Client: The target is 2,4-dihydroxyhept-2-ene-1,7-dioic acid aldolase from Gammaproteobacteria: MNHHVTTQIQTPDGSKYLRHLCKHFNHKVQAEWDDQQGRVFFDMGTCAFHATESMLTIECQAASDEALEVVKDIVKSHFDRFARREAVELTWGTTG

The starting antibody Fv, numbered sequentially along each chain, is: VH: EVQLVQSGAEVKKPGESLKISCKGSGYTFTSHPIGWVRQMPGKGLEWMGMIGLRGLNTYYSEKFKVQVTISADKSISTAYLQWSSLKASDTAMYYCARMDFPARNAMDYWGQGTLVTVSS VL: DIVMTQTPLSLSVTPGQPASISCRSSQSVLFSNVYNYLHWYLQKPGQSPQLLIYEASNRASGVPDRFSGSGSGTDFTLKISRVEAEDVGVYYCMQTRYLPYTFGQGTKVEIK

Co-folded model of the target and the binder:
């Protein structure tokens, strides 16, 4: 898969968000995780997660720009919902 | 103990269909993807693709995408590799293997292999 | 697709001597500066492949400590500190960072 995007989120709760997202998606697709890392296999692409004490790194990949945008939207909408009470939001940046 | 048991060797003619199987036991079958690997006679290993077993979503190497179908039946803990029309160039050993998350999708357990021979 | 290049492709070793196999990827297989998605397998003659090393440097269960892996990013090495007769076969590296996953060409190890 040739199309990738990476973002980092400053948060002490990275492990919590990672585990929550992976557990949620694992109801329908293959997802794998522990306290520090995770990976979700969507139909149109994949995302990888890594949490430290202060940072959550998210990398998504797909075979096309269209598929990548779908994966980015799915991850952002679910992350923002899970992080609403901590006022934390996922931003994929402005690179087009 | 984790085991992957594959269906037996096949001798086929060009144009015939074939479906080979890989049955997993000793673990929760849906917790790990199953990958398929081809080894042509005297050649190295080629990753063909895999199936995630919760959603039955498949990922293929481009080389194999239109040549085979990867599928599974969760109720009997079995993954499949299938051809609709075999060619002589499909003659190879085919392995299934479990993809293990703690090992970053390394293939930690392998089936014994299924030899497929396609000749007229 | 990420190309995995092994060197040498064939290696003939005197028993008890060390052996070293190199694996180079066309793109980094390092995720988040921590995790190398690089694994090593051994296929002994007439057998299925078996996992030796996962994540560049971790020995799989039951693998002797004479096997070690090192490297990061694009350059990786498998070392056998003292080659034994049971170590003959073909060694493969494999990356699982990006789909499709890819193997190296293999390195055949023989005893002199």

Consultant: Every structure and effect described here comes from a computed prediction of the interface, not a measurement.

Client: What do heavy-chain Asn105His and light-chain Tyr35Asp do to this template?

Consultant: Predicted affinity is essentially unchanged, so the template stays. Heavy-chain His105 gains a hydrogen bond to target Glu32. Light-chain Asp35 bonds to target Gln37 but loses tyrosine's packing against His50. Gains and losses may cancel.

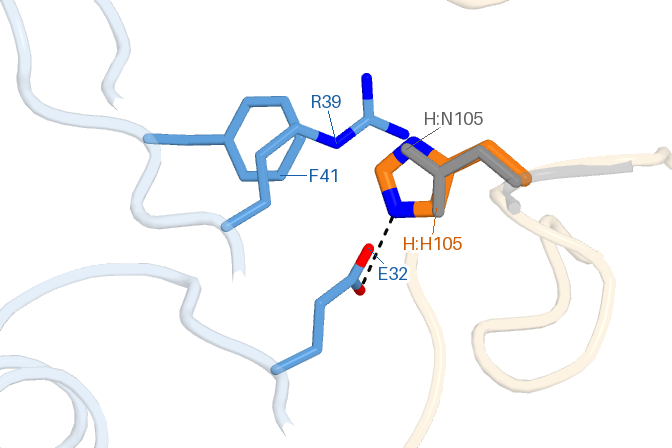
Heavy-chain Asn105His, with the old side chain gray, the new one orange, and target Glu32, Arg39 and Phe41 blue. These views use one predicted model apiece and draw its polar contacts as dashes; the description keeps to bonds found in a majority of the models.

Client: And heavy-chain Asn57Asp with Tyr59Phe?

Consultant: The modelled interface deteriorates. Asp57 puts a negative charge beside target Asp43, while Phe59 lacks the hydroxyl that bonded to the backbone of target Phe41 and Phe42. Either could be responsible.

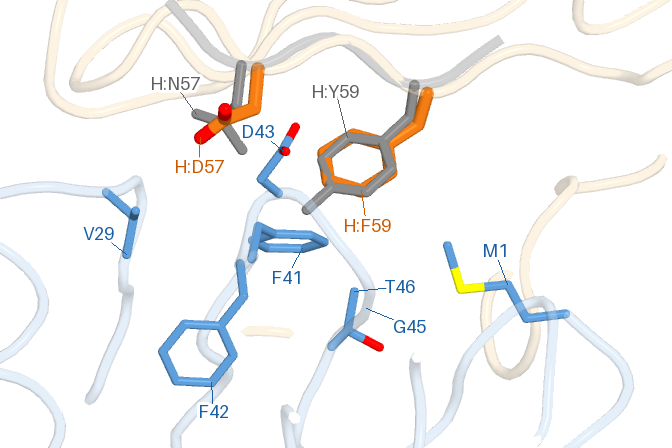
Heavy-chain Asn57Asp and Tyr59Phe with target Phe41, Phe42 and Asp43.

Client: What about heavy-chain Arg54Lys and Arg104Gly?

Consultant: This variant is predicted to bind more tightly and becomes the template. In CDR-H2, Lys54 trades arginine's contact with target Asn26 for packing against Val29 and Gln30, and its backbone bonds to Gln30. In CDR-H3, Gly104 gives up a hydrogen bond to target Gln37. Neither substitution can be credited alone.

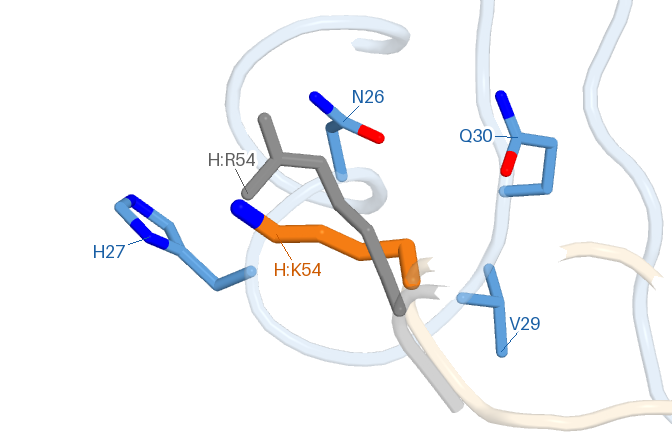
Heavy-chain Arg54Lys with target Asn26, Val29 and Gln30.

Client: How do heavy-chain Tyr59Leu and Phe101Lys fare?

Consultant: Predicted affinity is lower. Leu59 cannot make tyrosine's bonds to the target backbone, and Lys101 only grazes target Glu32, where phenylalanine lay against Glu32, Trp33, Gln37 and Gly38. New contacts elsewhere apparently cannot replace the rings.

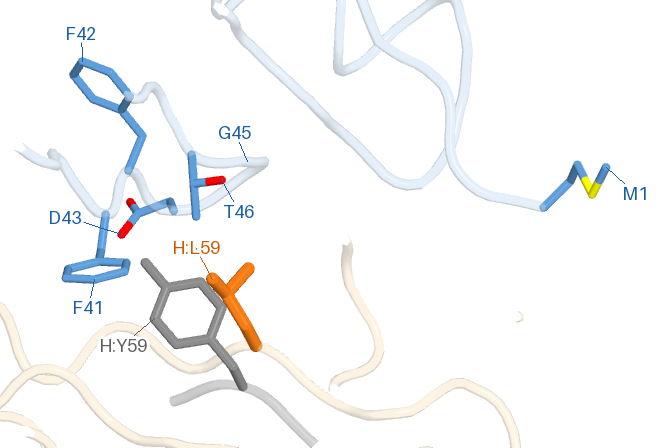
Heavy-chain Tyr59Leu with target Phe41, Phe42 and Thr46.

Client: What happens with light-chain Tyr35Thr and Tyr37Asp?

Consultant: Predicted affinity is far lower. In the template, these CDR-L1 tyrosines together contact target Gln37, Arg39 and His50. Shorter side chains might not reach, but the variant cannot be placed reliably, so that is conjecture.

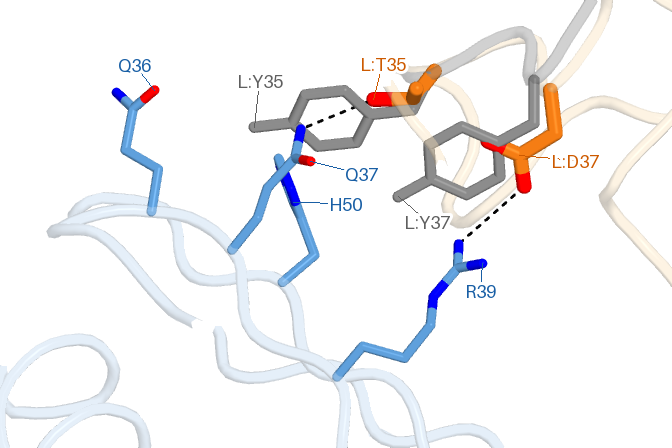
Light-chain Tyr35Thr and Tyr37Asp with target Gln37, Arg39 and His50.

Client: And heavy-chain Asn105Glu with light-chain Tyr37Gln?

Consultant: Predicted affinity holds about level, and the template stays. Heavy-chain Glu105 rests against target Arg39 and Phe41 but approaches the like charge of Glu32. Light-chain Gln37 bonds to target Arg39, where tyrosine bonded to target Gln37. These effects may offset each other.

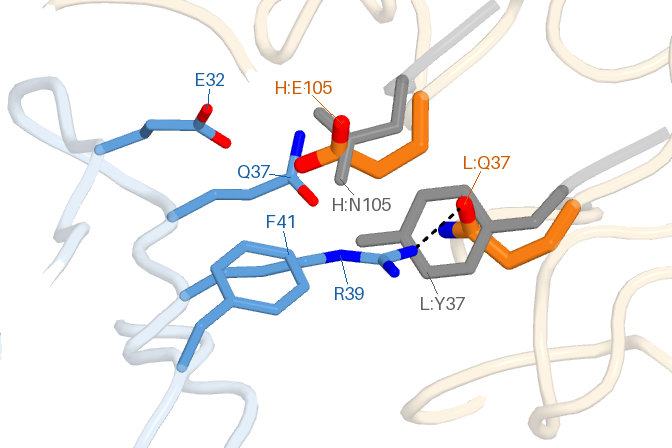
Heavy-chain Asn105Glu and light-chain Tyr37Gln with target Glu32, Gln37 and Arg39.

Client: What about light-chain Phe31Ile and Tyr35His?

Consultant: The modelled interface deteriorates sharply. Ile31 loses phenylalanine's contact with target Ala48 and Phe49, and His35 no longer reaches target Gln37. Light-chain Ser32 also loses its bond to target His50, suggesting that the original rings help seat CDR-L1.

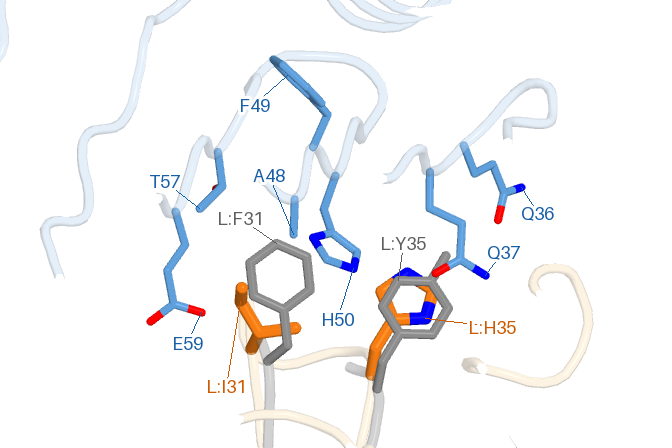
Light-chain Phe31Ile and Tyr35His with target Gln37, Ala48, Phe49 and His50.

Client: How about heavy-chain Asn57Pro with light-chain Tyr35Phe?

Consultant: It is predicted to bind far more weakly. Proline removes the amide bonded to target Asp43 and may distort CDR-H2, while phenylalanine removes a hydroxyl from the ring beside target Gln37 and His50. With no trustworthy placement, the cause stays open.

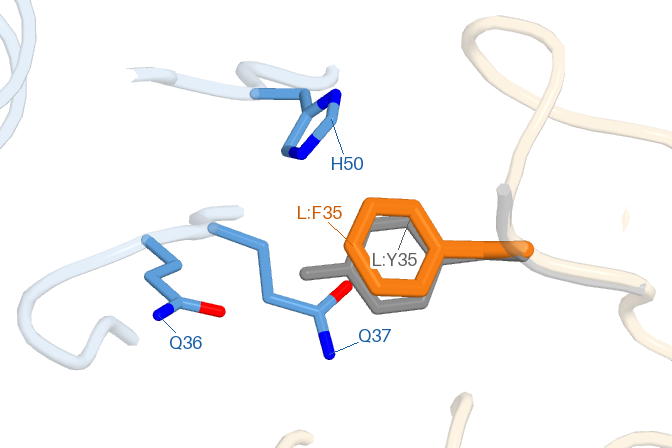
Light-chain Tyr35Phe, overlaid on the template's pose, with target Gln36, Gln37 and His50.

Client: And heavy-chain Asn57Arg with light-chain Ser32Gly?

Consultant: Predicted affinity is much lower, although heavy-chain Arg57 forms a salt bridge with target Asp43. Light-chain Gly32 loses serine's hydrogen bonds to target His50 and Thr57, and light-chain Leu99 comes away from target Met1. Those losses may outweigh the charge pairing.

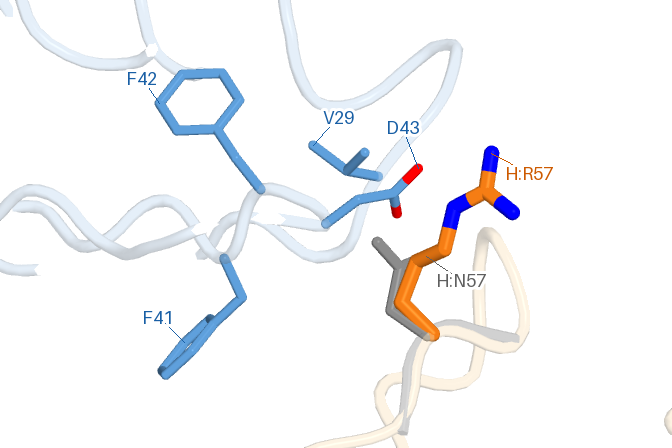
Heavy-chain Asn57Arg with target Val29, Phe41 and Asp43.

Client: What do heavy-chain His32Tyr and Phe101Leu do?

Consultant: The modelled interface deteriorates greatly. Tyr32, like histidine, hardly meets the target. Leu101 shifts toward target Gln30 and Phe41, leaving Trp33, Gln37 and Gly38, a patch that may suit a flat ring better than a branched chain.

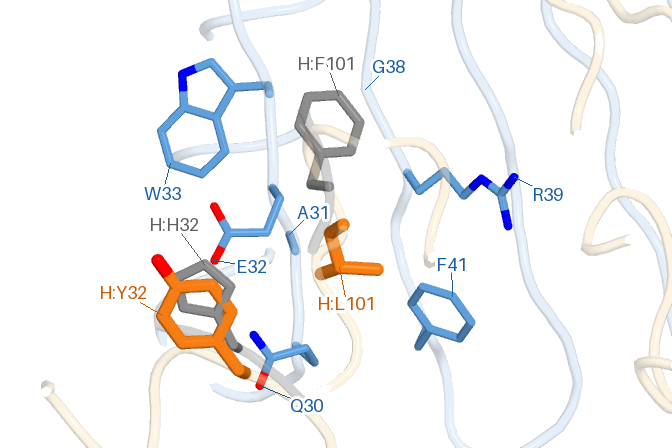
Heavy-chain His32Tyr and Phe101Leu with target Gln30, Glu32, Trp33 and Phe41.

Client: What about heavy-chain Asn57Tyr with light-chain Tyr98Ser?

Consultant: Predicted affinity is higher, and both enter the template. Heavy-chain Tyr57 replaces a hydrogen bond to target Asp43 with packing against Val29 and Asp43. In CDR-L3, light-chain Ser98 gives up contact with target His4 and Glu59 but bonds to Gln61 and the Met1 backbone. The smaller residue may let the loop settle closer, since light-chain Leu99 now reaches target Phe41, but the contributions cannot be separated.

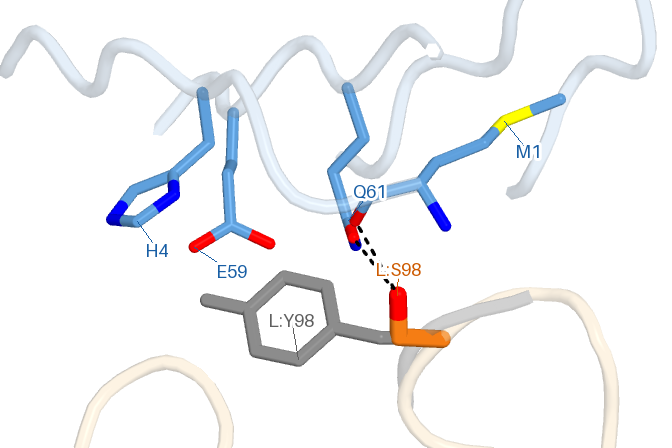
Light-chain Tyr98Ser with target Met1, His4, Glu59 and Gln61.

Client: And heavy-chain Tyr59Trp with Gly104Ile?

Consultant: This variant is predicted to bind more weakly. Trp59 loses the bonds to the backbone of target Phe41 and Phe42, so a larger ring seems no substitute for tyrosine. Ile104 adds little contact, and nearby heavy-chain Phe101 slips off target Gln37 and Gly38.

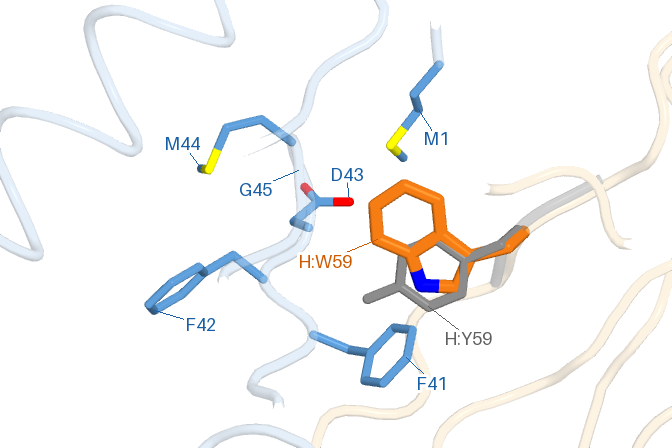
Heavy-chain Tyr59Trp with target Met1, Phe41 and Phe42.

Client: How do heavy-chain Phe101Gln and light-chain Arg97His fare?

Consultant: Predicted affinity is far lower. Heavy-chain Gln101 abandons the patch around target Trp33, while light-chain His97 loses arginine's salt bridge to target Glu59 and its backbone bond to Gln61. Both losses plausibly matter.

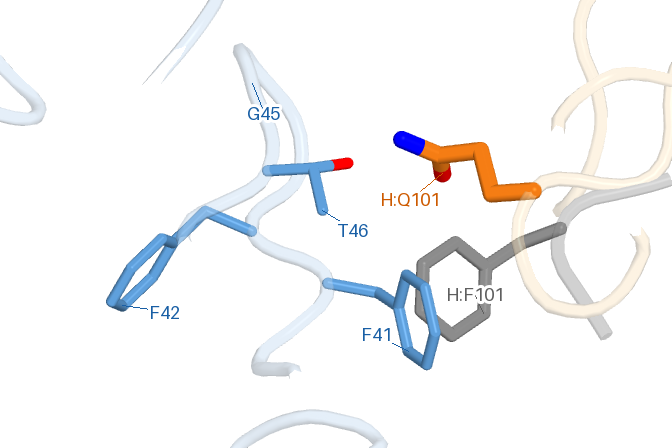
Heavy-chain Phe101Gln, with the template overlaid on the variant's pose, and target Phe41, Phe42 and Thr46.

Client: What about heavy-chain Leu53Glu with light-chain Thr96Val?

Consultant: It is predicted to bind much more weakly. The original residues bond to target Gln30 and Arg39, respectively, through backbone atoms that the replacements also have. The variant's placement is uncertain, and the contacts do not explain the drop.

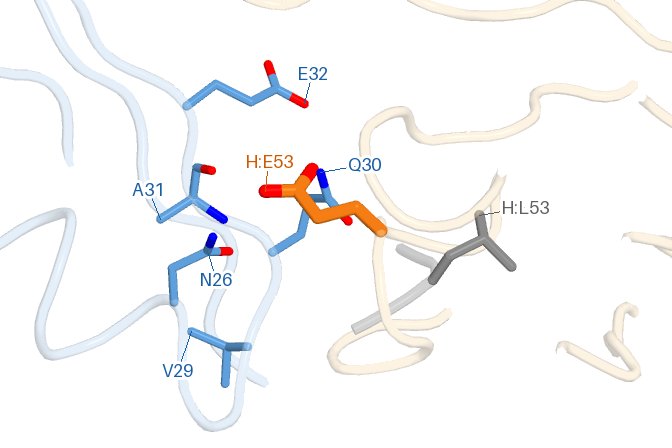
Heavy-chain Leu53Glu, overlaid on the template's pose, with target Val29, Gln30 and Glu32.

Client: And heavy-chain Leu53His with Tyr59Phe?

Consultant: Predicted affinity is much lower, and no dependable structure emerges. Phe59 again lacks the hydroxyl for the target backbone, and His53 might disturb the loop beside target Gln30, though both explanations are tentative.

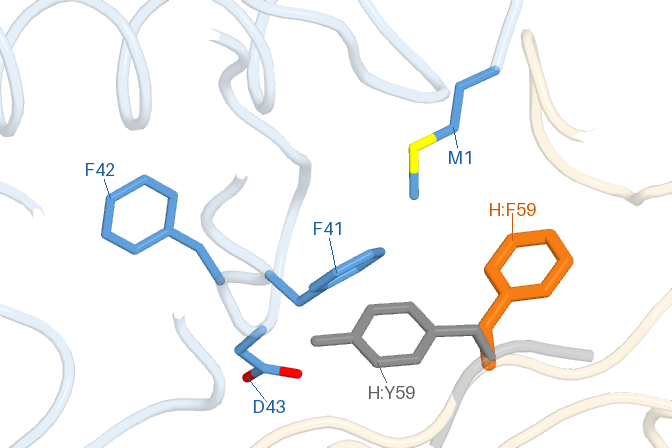
Heavy-chain Tyr59Phe, overlaid on the template's pose, with target Phe41 and Phe42.

Client: What happens with heavy-chain His32Leu and Asn105Trp?

Consultant: The modelled interface improves, and both are kept. The old residues only skimmed the target. Now Leu32 lies against target Glu32, while Trp105 bonds to that glutamate and spreads across target Arg39 and Phe41. An indole offers both a hydrogen-bond donor and a broad face, which probably suits this mixed surface, though leucine may share the credit.

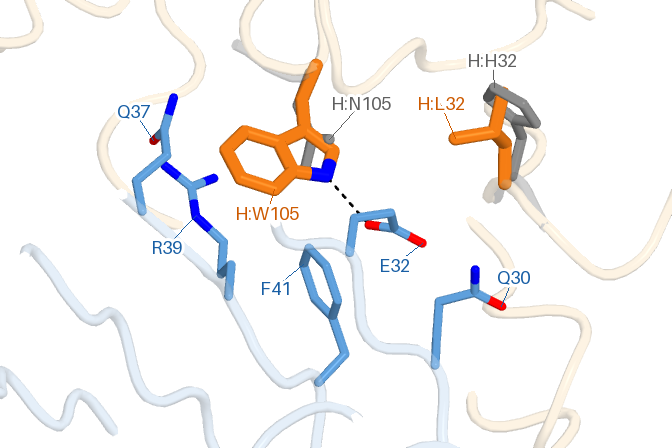
Heavy-chain His32Leu and Asn105Trp with target Glu32, Arg39 and Phe41.

Client: Which design is best overall?

Consultant: That variant, which has a confidently modelled interface and far higher predicted affinity than the start. It carries heavy-chain His32Leu, Arg54Lys, Asn57Tyr, Arg104Gly and Asn105Trp, plus light-chain Tyr98Ser: VH: EVQLVQSGAEVKKPGESLKISCKGSGYTFTSLPIGWVRQMPGKGLEWMGMIGLKGLYTYYSEKFKVQVTISADKSISTAYLQWSSLKASDTAMYYCARMDFPAGWAMDYWGQGTLVTVSS VL: DIVMTQTPLSLSVTPGQPASISCRSSQSVLFSNVYNYLHWYLQKPGQSPQLLIYEASNRASGVPDRFSGSGSGTDFTLKISRVEAEDVGVYYCMQTRSLPYTFGQGTKVEIK

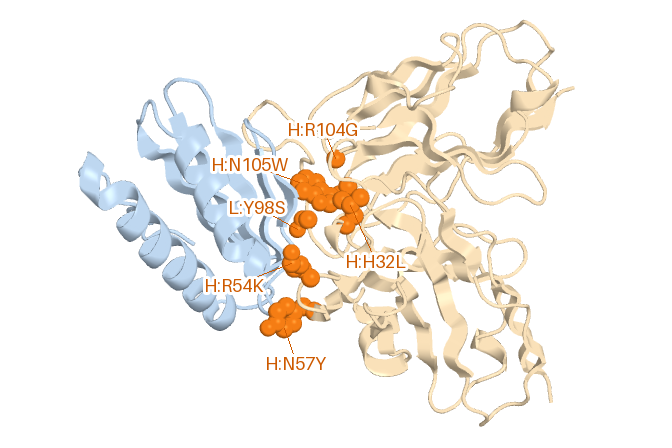
The final complex, with the target pale blue, the binder pale orange and the substituted side chains as orange spheres.

Client: So what does this target want from a binder?

Consultant: The predictions favor aromatic packing combined with well-placed hydrogen bonds, though paired substitutions make each preference an inference. On the heavy chain, they favor Tyr59 with its hydroxyl on the backbone of target Phe41 and Phe42, Phe101 beside target Trp33, Tyr57 against target Val29 and Asp43, and Trp105 across target Glu32, Arg39 and Phe41. Heavy-chain Leu32, Lys54 and Gly104 accompany the gains.

On the light chain, they favor the rings of Phe31 and Tyr35 and the hydroxyl of Ser32 around target His50, a positive Arg97 opposite target Glu59, and a small, polar Ser98 near target Met1 and Gln61.

They argue against replacing heavy-chain Leu53, Tyr59 or Phe101, putting an acid beside target Asp43, or changing several CDR-L1 aromatics at once. Even a new salt bridge need not raise predicted affinity when established contacts are lost alongside it.